User: The target is the alpha-ketoglutarate-dependent dioxygenase AlkB from Actinomycetota: MLAAQGSLLDSATEPTYDPAFGAATRTDLGRGAWLEVVPGWLAGAETLLDRVLEAAPWAAHERWMYDKVVAEPRLSTRGWSDPPDPVLGMAAVLGRRYELDLSAVSANLYRDGRDSVAWHGDTAGRRVATTVVAILVLGAPRRFLLRPRGGGLAHKMTPAHGDLLVMGGTCQRTWEHAVPKCAAAGVRVALMFREPGVF

The starting nanobody is: QVQLQESGGGLEQPGGSLRLSCATSGVLSGLLFVGWYRQAPGKQRELVATFLNGRAPIYADFVEGRFTISRDNAKNTVYLQMNGLRPEDTAVYYCHAMKRTSRRFGVENYWGQGTQVTVSS

The two are predicted to dock like this:
Amino acid sequence: MLAAQGSLLDSATEPTYDPAFGAATRTDLGRGAWLEVVPGWLAGAETLLDRVLEAAPWAAHERWMYDKVVAEPRLSTRGWSDPPDPVLGMAAVLGRRYELDLSAVSANLYRDGRDSVAWHGDTAGRRVATTVVAILVLGAPRRFLLRPRGGGLAHKMTPAHGDLLVMGGTCQRTWEHAVPKCAAAGVRVALMFREPGVF
Amino acid sequence: QVQLQESGGGLEQPGGSLRLSCATSGVLSGLLFVGWYRQAPGKQRELVATFLNGRAPIYADFVEGRFTISRDNAKNTVYLQMNGLRPEDTAVYYCHAMKRTSRRFGVENYWGQGTQVTVSS
């Protein structure tokens, strides 16, 4: 059951997403990796941003770095089993499109331009040949960088509020991604959908 | 503009306690974040504890249950109760607030002057 919405009602409107992925553009990254971008996949994105900010179990993590403890420059969810509507419906639609269980939901919060994440791939622990990481962007646009491991040309993009970004194939093993610091940015959430037990 | 005034810092022995206060000029419920950061010499400023949208508090991992953030909405004041103090807690403690602006997704950060906490052997 979907409600038709005008611009005057977007903040009060139930979030909806396109189950046909009509705006999707897929790019072959090479090395067995692909990237799919779906601009405007989510409508009612302001409503969902507010729900995620309120509901998510945000934590401030630290990690060891040589002989000192360093705070991670972003907030991340810890143990998020009951995300707000309609996040589980989104996971189901993503799972059908990419033919994987993508019900492991988590989020990162970039509070302003000083928050960031360094170059990394998402896979750890369980070895898999391929997987999918879907990222729904909520809030302020941020640069998203994607480069091959070991060197090569980076892809540079700035997904907007309500855009979907999907990394697939070998991407988490053969490529790295980052969200660099910037001088000024508003609040941004990355809502992530991944295979349970892989990450 | 949000003005923040900290108090309650000082010198304490390991295992001791201090209570920090931060009076705000704005209504606490209107802030996206309000809480405490700290900066030790030679280190970057790091989150200690904060409220998001007036919800349950968020703590940094190093707090390990020793500190408790609380608030009094009627007085527009945020507190940090610091127990089990350790020498590594020595730092300047800053009250911090973040307010959404009228720009879409925009935020403004506000900082107090800081209050010194020193934990000596």
């Amino acid at each position: 059951m979907l409600a038709a919405q005008g611009s005057l009602l977007d903040s009060a409107t139930e979030p909806t997403y396109d189950p046909a992925f009509g705006a999707a553009t897929r790019t072959d990254l090479g090395r067995g990796a692909w990237l799919e971008v779906v601009p405007g996949w989510l409508a009612g994105a302001e409503t969902l941003l507010d729900r995620v900010l309120e509901a998510a179990p945000w934590a401030a993590h630290e990690r060891w770095m040589y002989d000192k403890v360093v705070a991670e420059p972003r907030l991340s969810t810890r143990g998020w089993s009951d995300p707000p509507d309609p996040v589980l419906g989104m996971a189901a639609v993503l799972g059908r499109r990419y033919e994987l269980d993508l019900s492991a939901v988590s989020a990162n919060l970039y509070r302003d331009g000083r928050d960031s994440v360094a170059w990394h791939g998402d896979t750890a622990g369980r070895r898999v040949a391929t997987t999918v990481v879907a990222i729904l962007v909520l809030g302020a646009p941020r640069r998203f960088l994607l480069r091959p491991r070991g060197g090569g040309l980076a892809h540079k993009m700035t997904p907007a509020h309500g855009d979907l970004l999907v990394m697939g194939g070998t991407c988490q093993r053969t490529w790295e991604h980052a969200v660099p610091k910037c001088a000024a940015a508003g609040v941004r959430v990355a809502l992530m959908f991944r295979e349970p037990g892989v990450f | 503009q949000v003005q923040l005034q900290e108090s309650g810092g000082g010198l304490e022995q390991p295992g001791g306690s201090l209570r920090l206060s931060c009076a705000t000029s704005g209504v606490l419920s209107g802030l996206l974040f309000v809480g405490w950061y700290r900066q030790a010499p030679g280190k970057q400023r790091e989150l200690v504890a904060t409220f998001l949208n007036g919800r349950a508090p968020i703590y940094a991992d190093f707090v390990e249950g020793r500190f408790t953030i609380s608030r009094d909405n009627a007085k527009n004041t945020v507190y940090l109760q610091m127990n089990g103090l350790r020498p590594e807690d020595t730092a300047v403690y800053y009250c911090h607030a973040m307010k959404r602006t009228s720009r879409r997704f925009g935020v403004e950060n506000y900082w107090g002057q800081g209050t010194q906490v020193t934990v000596s052997s």

Where do they meet?

Model: Numbering runs sequentially along each chain, without an antibody scheme. CDR2 and nearby framework lie along target residues Glu54 to Glu62. CDR3 reaches the target's acidic Glu46, Asp50 and Asp112 and a patch around Gly139, Ala140 and His161, while CDR1 meets target Leu75 and Arg111. All structures and effects here come from computational prediction, not measurement.

User: What does Leu52→Phe + Phe105→Tyr do to the nanobody?

Model: Leu52 in CDR2 rests against target Trp58. Phe105 in CDR3 contacts target Leu49, Gly139, Ala140 and His161, with a backbone hydrogen bond to Val187. The predicted effect is strongly negative. No reliable binding arrangement emerges, so neither mutation can be singled out.

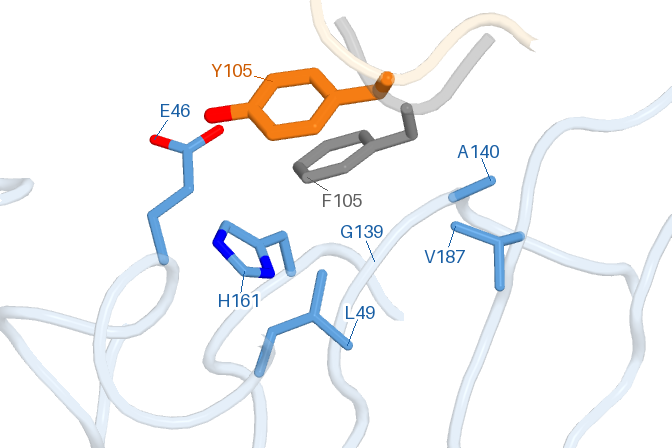
Phe105→Tyr overlaid on the earlier pose, with the old side chain gray, the new orange and target residues, including Leu49 and His161, blue. Throughout, dashed lines are the polar contacts of just the one model drawn; a bond that most other predictions lack is treated as absent in the text.

User: And Phe105→Ile alone?

Model: This removes the same ring from its patch, with a strongly negative predicted effect. Isoleucine still touches target Gly139, Ala140 and His161, but loses Leu49 and the Val187 backbone bond. A shorter, branched side chain probably fills the site poorly.

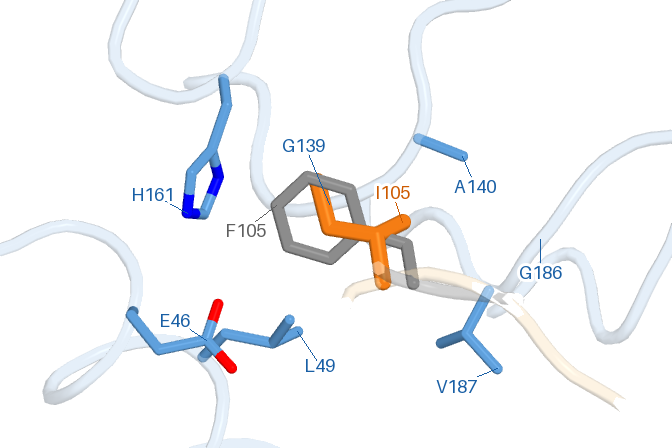
Phe105→Ile beside target Leu49, His161 and Val187.

User: What about Arg55→Lys + Ala56→Lys?

Model: In CDR2, Arg55 forms a salt bridge with target Glu54, while Ala56 has no stable contact. The predicted effect is positive, making this the running best. Lys55 only grazes Glu54, but Lys56 hydrogen-bonds to the backbone of target Ala55 and Ala56. Those bonds may outweigh the lost bridge, though the mutations are not tested separately.

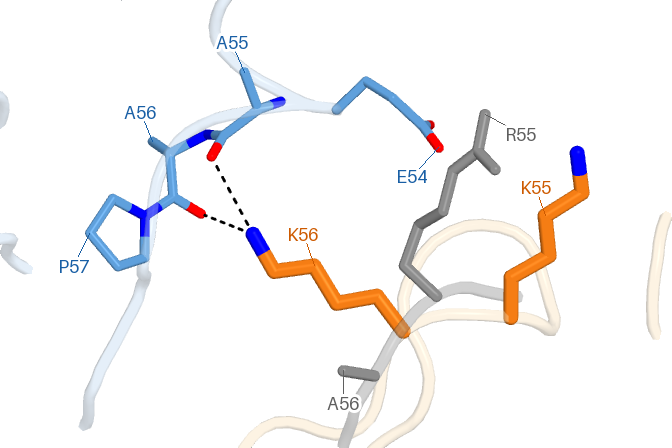
Arg55→Lys + Ala56→Lys near target Glu54, Ala55 and Ala56.

User: How does Leu52→Val + Met98→Gln compare with that?

Model: Leu52 now only brushes the target, and Met98 in CDR3 lies against target Arg111. The prediction is negative. Val52 contacts target Trp58 and Gln98 bonds to Arg111's backbone, but binder Asp61 loses its backbone bond to target Ala60 and its packing against His61. That framework loss may cancel out more than is gained.

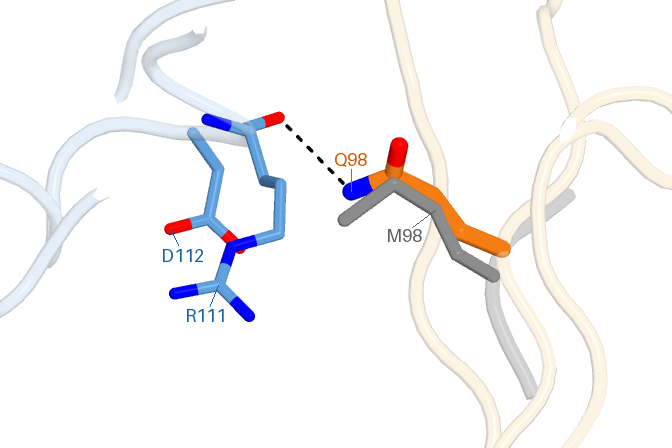
Met98→Gln beside target Arg111 and Asp112.

User: Arg100→Glu + Gly106→Gln?

Model: Within CDR3, Arg100 pairs with target Asp50, and Gly106 skims target Gly186. This round is predicted to be strongly negative, with no dependable placement of the nanobody. Charge repulsion from Asp50 or crowding of the loop could be responsible.

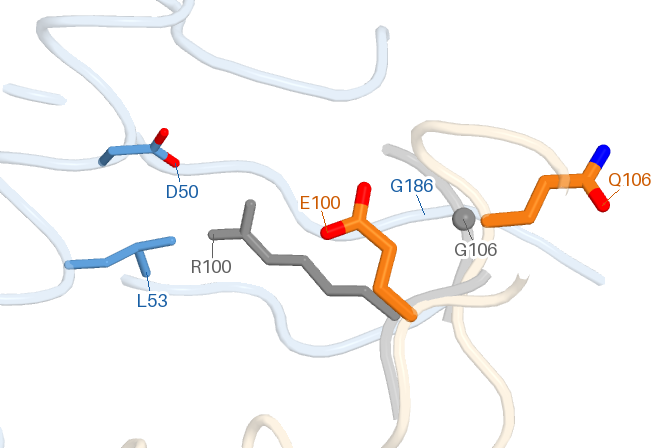
Arg100→Glu + Gly106→Gln overlaid on the earlier pose near target Asp50, Leu53 and Gly186.

User: What happens with Phe33→Leu?

Model: Phe33 in CDR1 touches target Leu75, Leu109 and Arg111. The predicted effect is about neutral, and the running best stays. Leucine keeps only the Arg111 contact, suggesting that the full ring is dispensable.

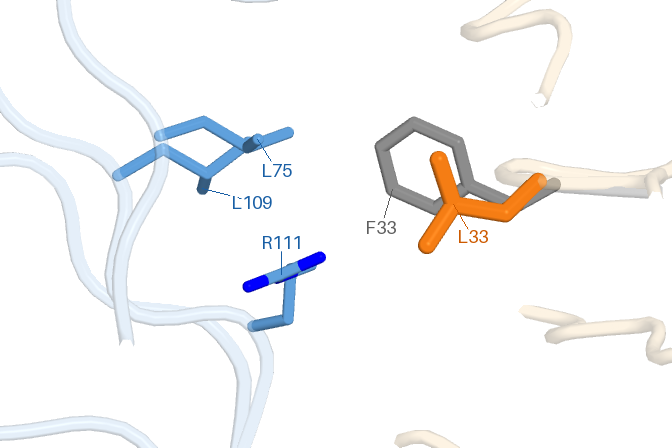
Phe33→Leu among target Leu75, Leu109 and Arg111.

User: And Met98→Asp + Phe105→Gln?

Model: Met98 leans on target Arg111, and Phe105 covers the patch around target Ala140. The predicted effect is strongly negative, and the complex has no trustworthy arrangement. Making both side chains polar plausibly sacrifices their hydrophobic packing.

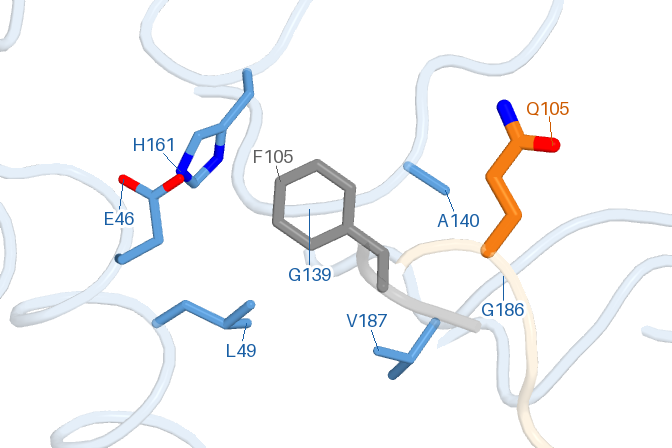
Phe105→Gln overlaid on the earlier pose near target Leu49, Ala140 and His161.

User: What about Lys56→Ser + Asn109→Thr?

Model: Lys56 bonds to the target backbone, and Asn109 in CDR3 to target Asp112. Here the prediction is negative. Ser56 makes no lasting contact, and Thr109 hardly reaches Asp112. Both side chains may be too short to preserve the hydrogen bonds.

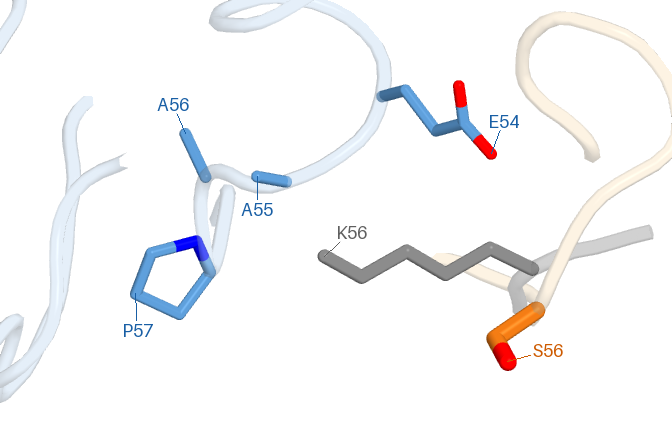
Lys56→Ser beside target Glu54, Ala55 and Ala56.

User: Lys56→Met + Arg100→Tyr?

Model: These replace the lysine bonded to the target backbone and the arginine paired with target Asp50. The predicted effect is roughly neutral, so neither is kept. Met56 has no stable contact, and Tyr100 only brushes target Leu53 and Val187. The contacts do not explain why the losses cost so little.

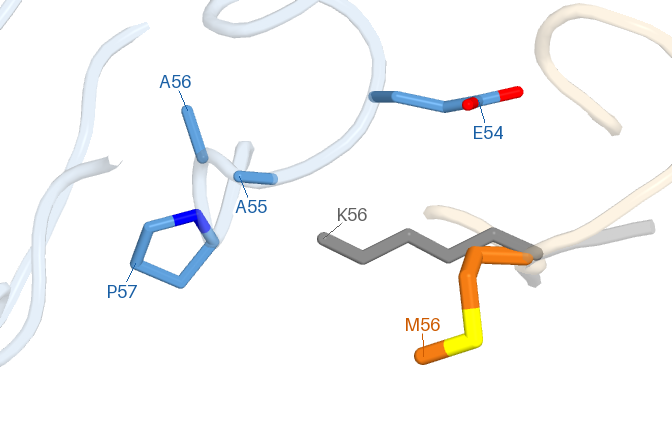
Lys56→Met near target Ala55, Ala56 and Pro57.

User: How about Lys56→Arg + Asn109→Val?

Model: The original residues again supply hydrogen bonds to the target's backbone and Asp112. A strongly negative effect is predicted. Arg56 merely grazes target Glu54 and Ala55, so positive charge alone seems insufficient to keep lysine's bonds. Valine's side chain cannot hydrogen-bond to Asp112, and either loss could matter.

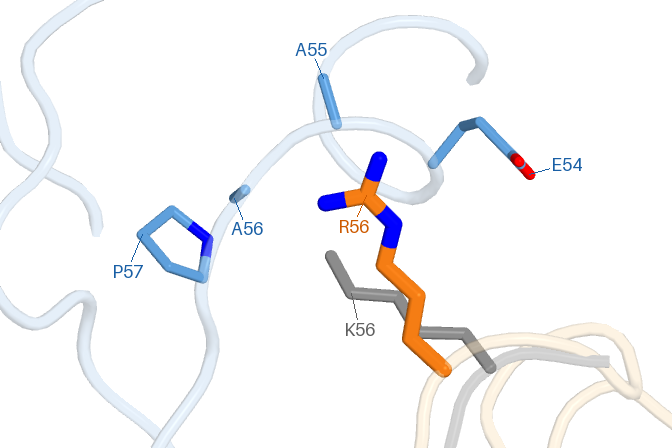
Lys56→Arg beside target Glu54 and Ala55.

User: What does Leu52→Val + Tyr59→Leu do?

Model: Both CDR2 residues make light contact, Leu52 with target Leu53, Glu54 and Trp58, and Tyr59 with target Ala59 and Ala60. The predicted effect is strongly negative. Val52 stays marginal, Leu59 loses contact, and binder Asp61 again gives up its Ala60 backbone bond and His61 packing. The original pair may help position this stretch.

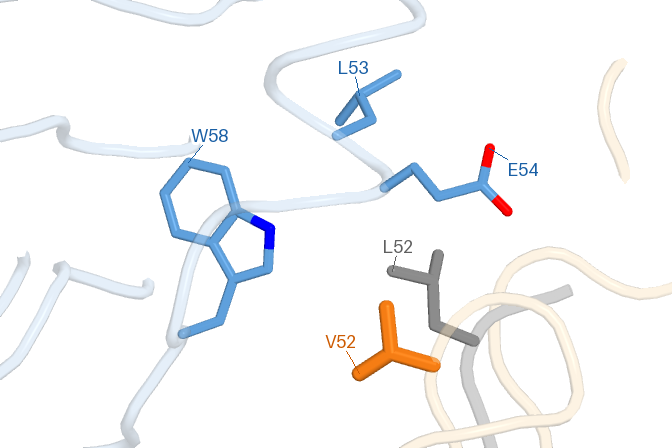
Leu52→Val among target Leu53, Glu54 and Trp58.

User: And Leu52→Gln + Phe105→Lys?

Model: Leu52 sits lightly by target Trp58, while Phe105 fills the patch beside target Leu49. The prediction comes out strongly negative, without a credible docked structure. Burying a charge in that largely nonpolar patch is a plausible cause, though Gln52 may contribute.

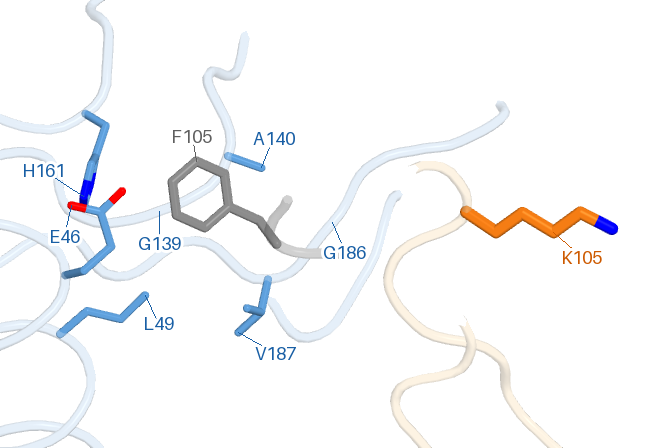
Phe105→Lys overlaid on the earlier pose near target Leu49, Ala140 and His161.

User: What about Phe105→Trp?

Model: Phenylalanine touches target Leu49, Gly139, Ala140 and His161. The predicted effect is positive, and Trp105 joins the running best. It gives up Leu49, keeps the other three and the Val187 backbone bond, and adds packing against target Pro141 and Glu46, plus a hydrogen bond to the latter. The broader ring and its NH donor probably suit this patch with its acidic edge. Binder Tyr59 also gains a backbone bond to target Ala60.

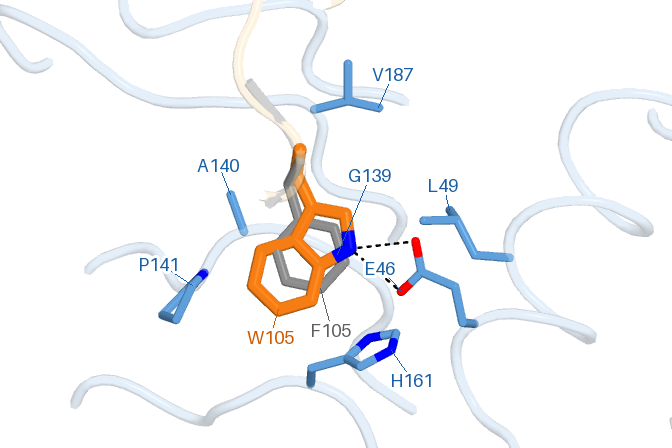
Phe105→Trp among target Glu46, Pro141 and His161.

User: Gly106→Tyr?

Model: Gly106, next to the new tryptophan, just touches target Gly186. Replacing it has a negative predicted effect. Tyrosine only skims target Ala185 and Gly186, while binder Tyr59 and Asp61 lose hydrogen bonds to target Ala60 and His61. Glycine may permit a loop shape that seats the whole nanobody better.

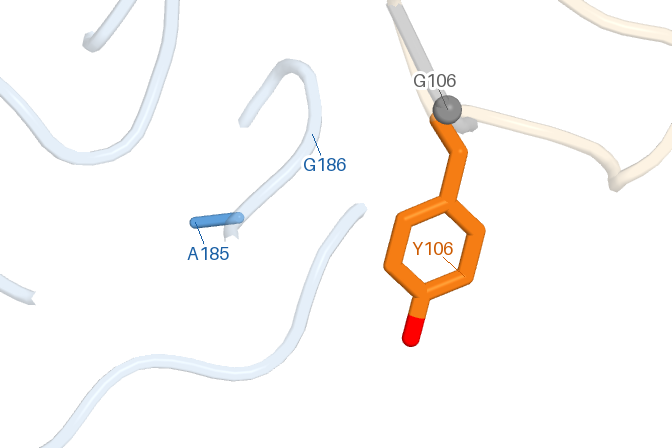
Gly106→Tyr beside target Ala185 and Gly186.

User: How does Leu32→Gly + Asn109→Pro fare?

Model: Leu32 in CDR1 brushes target Val187, and Asn109 bonds to target Asp112. The predicted effect is negative. Neither replacement holds a contact, and binder Phe33 loses target Leu75. The missing hydrogen bond or altered backbone flexibility could account for it.

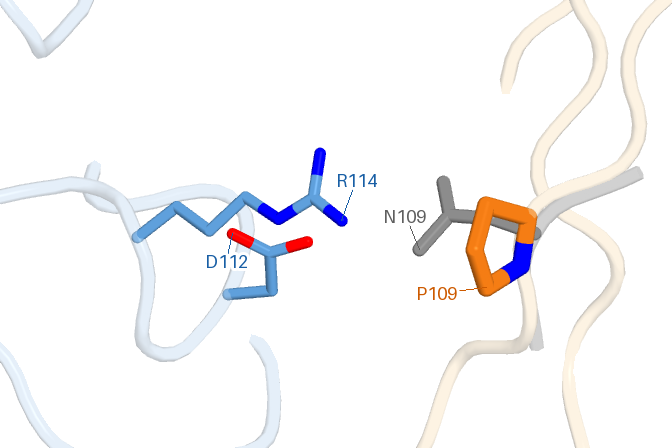
Asn109→Pro near target Asp112 and Arg114.

User: And Leu52→Ala + Asn53→Tyr?

Model: Leu52 now rests on target Leu53, while binder Asn53 grazes target Glu54. The prediction is strongly negative. Ala52 loses contact, and although Tyr53 packs against both target residues, binder Lys56 loses its bonds to the backbone of target Glu54 and Ala55. The added ring may disturb the lysine's placement.

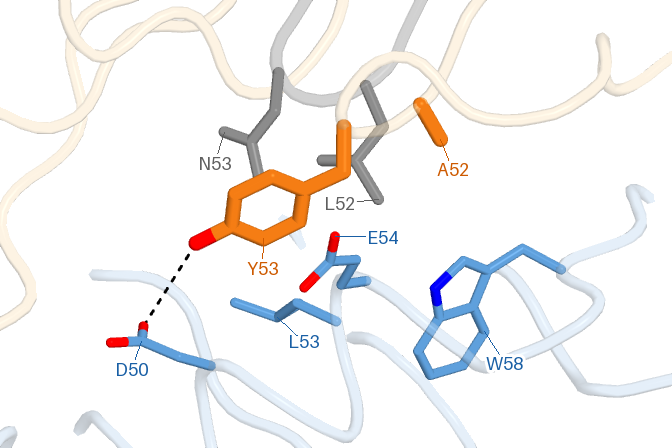
Leu52→Ala + Asn53→Tyr near target Leu53, Glu54 and Trp58.

User: What about Pro57→Glu + Arg100→Tyr?

Model: Pro57 in CDR2 has no stable contact, and Arg100 by now only brushes target Asp50 and Leu53. The predicted effect is positive, and both mutations are kept. Tyr100 packs against target Val187, while Glu57 finds no steady partner. Aromatic packing may be worth more than a lapsed salt bridge, but Tyr100 also appears in a neutral pair, and Glu57 could act through loop shape.

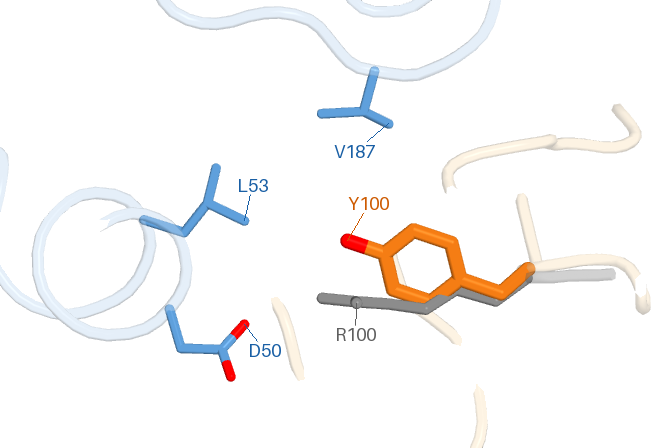
Arg100→Tyr among target Asp50, Leu53 and Val187.

User: Which design is best overall?

Model: The one carrying Arg55→Lys + Ala56→Lys + Pro57→Glu + Arg100→Tyr + Phe105→Trp. Its predicted effect relative to the start is strongly positive, and its interface is confidently modelled.

Its sequence is: QVQLQESGGGLEQPGGSLRLSCATSGVLSGLLFVGWYRQAPGKQRELVATFLNGKKEIYADFVEGRFTISRDNAKNTVYLQMNGLRPEDTAVYYCHAMKYTSRRWGVENYWGQGTQVTVSS

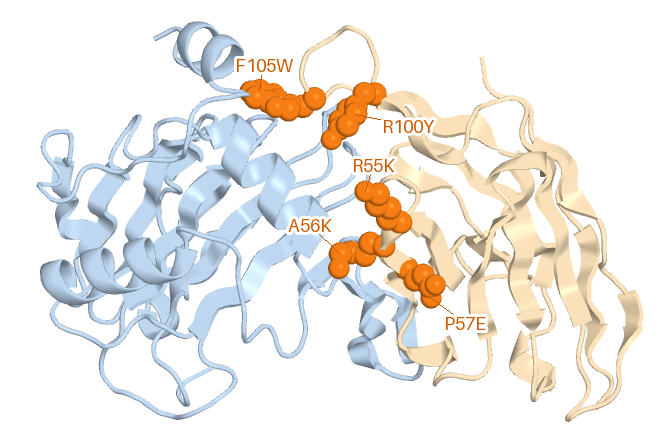
The final complex, with the target pale blue, the binder pale orange and side chains that differ from the start as orange spheres.

User: What does this target want from a binder?

Model: The predictions most clearly favor a large aromatic at binder position 105, ideally tryptophan, which covers the patch around target Ala140 and bonds to target Glu46. Paired mutations give less direct support for binder Lys56 reaching the target backbone, Tyr100 against target Val187 and Asn109 bonded to target Asp112.

The modelled interface also rests on binder Tyr59 and Asp61 bonding to the backbone of target Ala60, and on salt bridges from binder Asp61 and Arg104 to target Arg78 and Glu46, respectively. Binder Leu52, Ile58, Met98 and Phe33 supply hydrophobic packing, with leucine tolerated at 33.

The predictions disfavor isoleucine at 105 and tyrosine in place of Gly106. With less certainty about the individual cause, they also argue against tyrosine, glutamine or lysine at 105, acidic residues at 98 or 100, and replacing Leu52 or Asn109.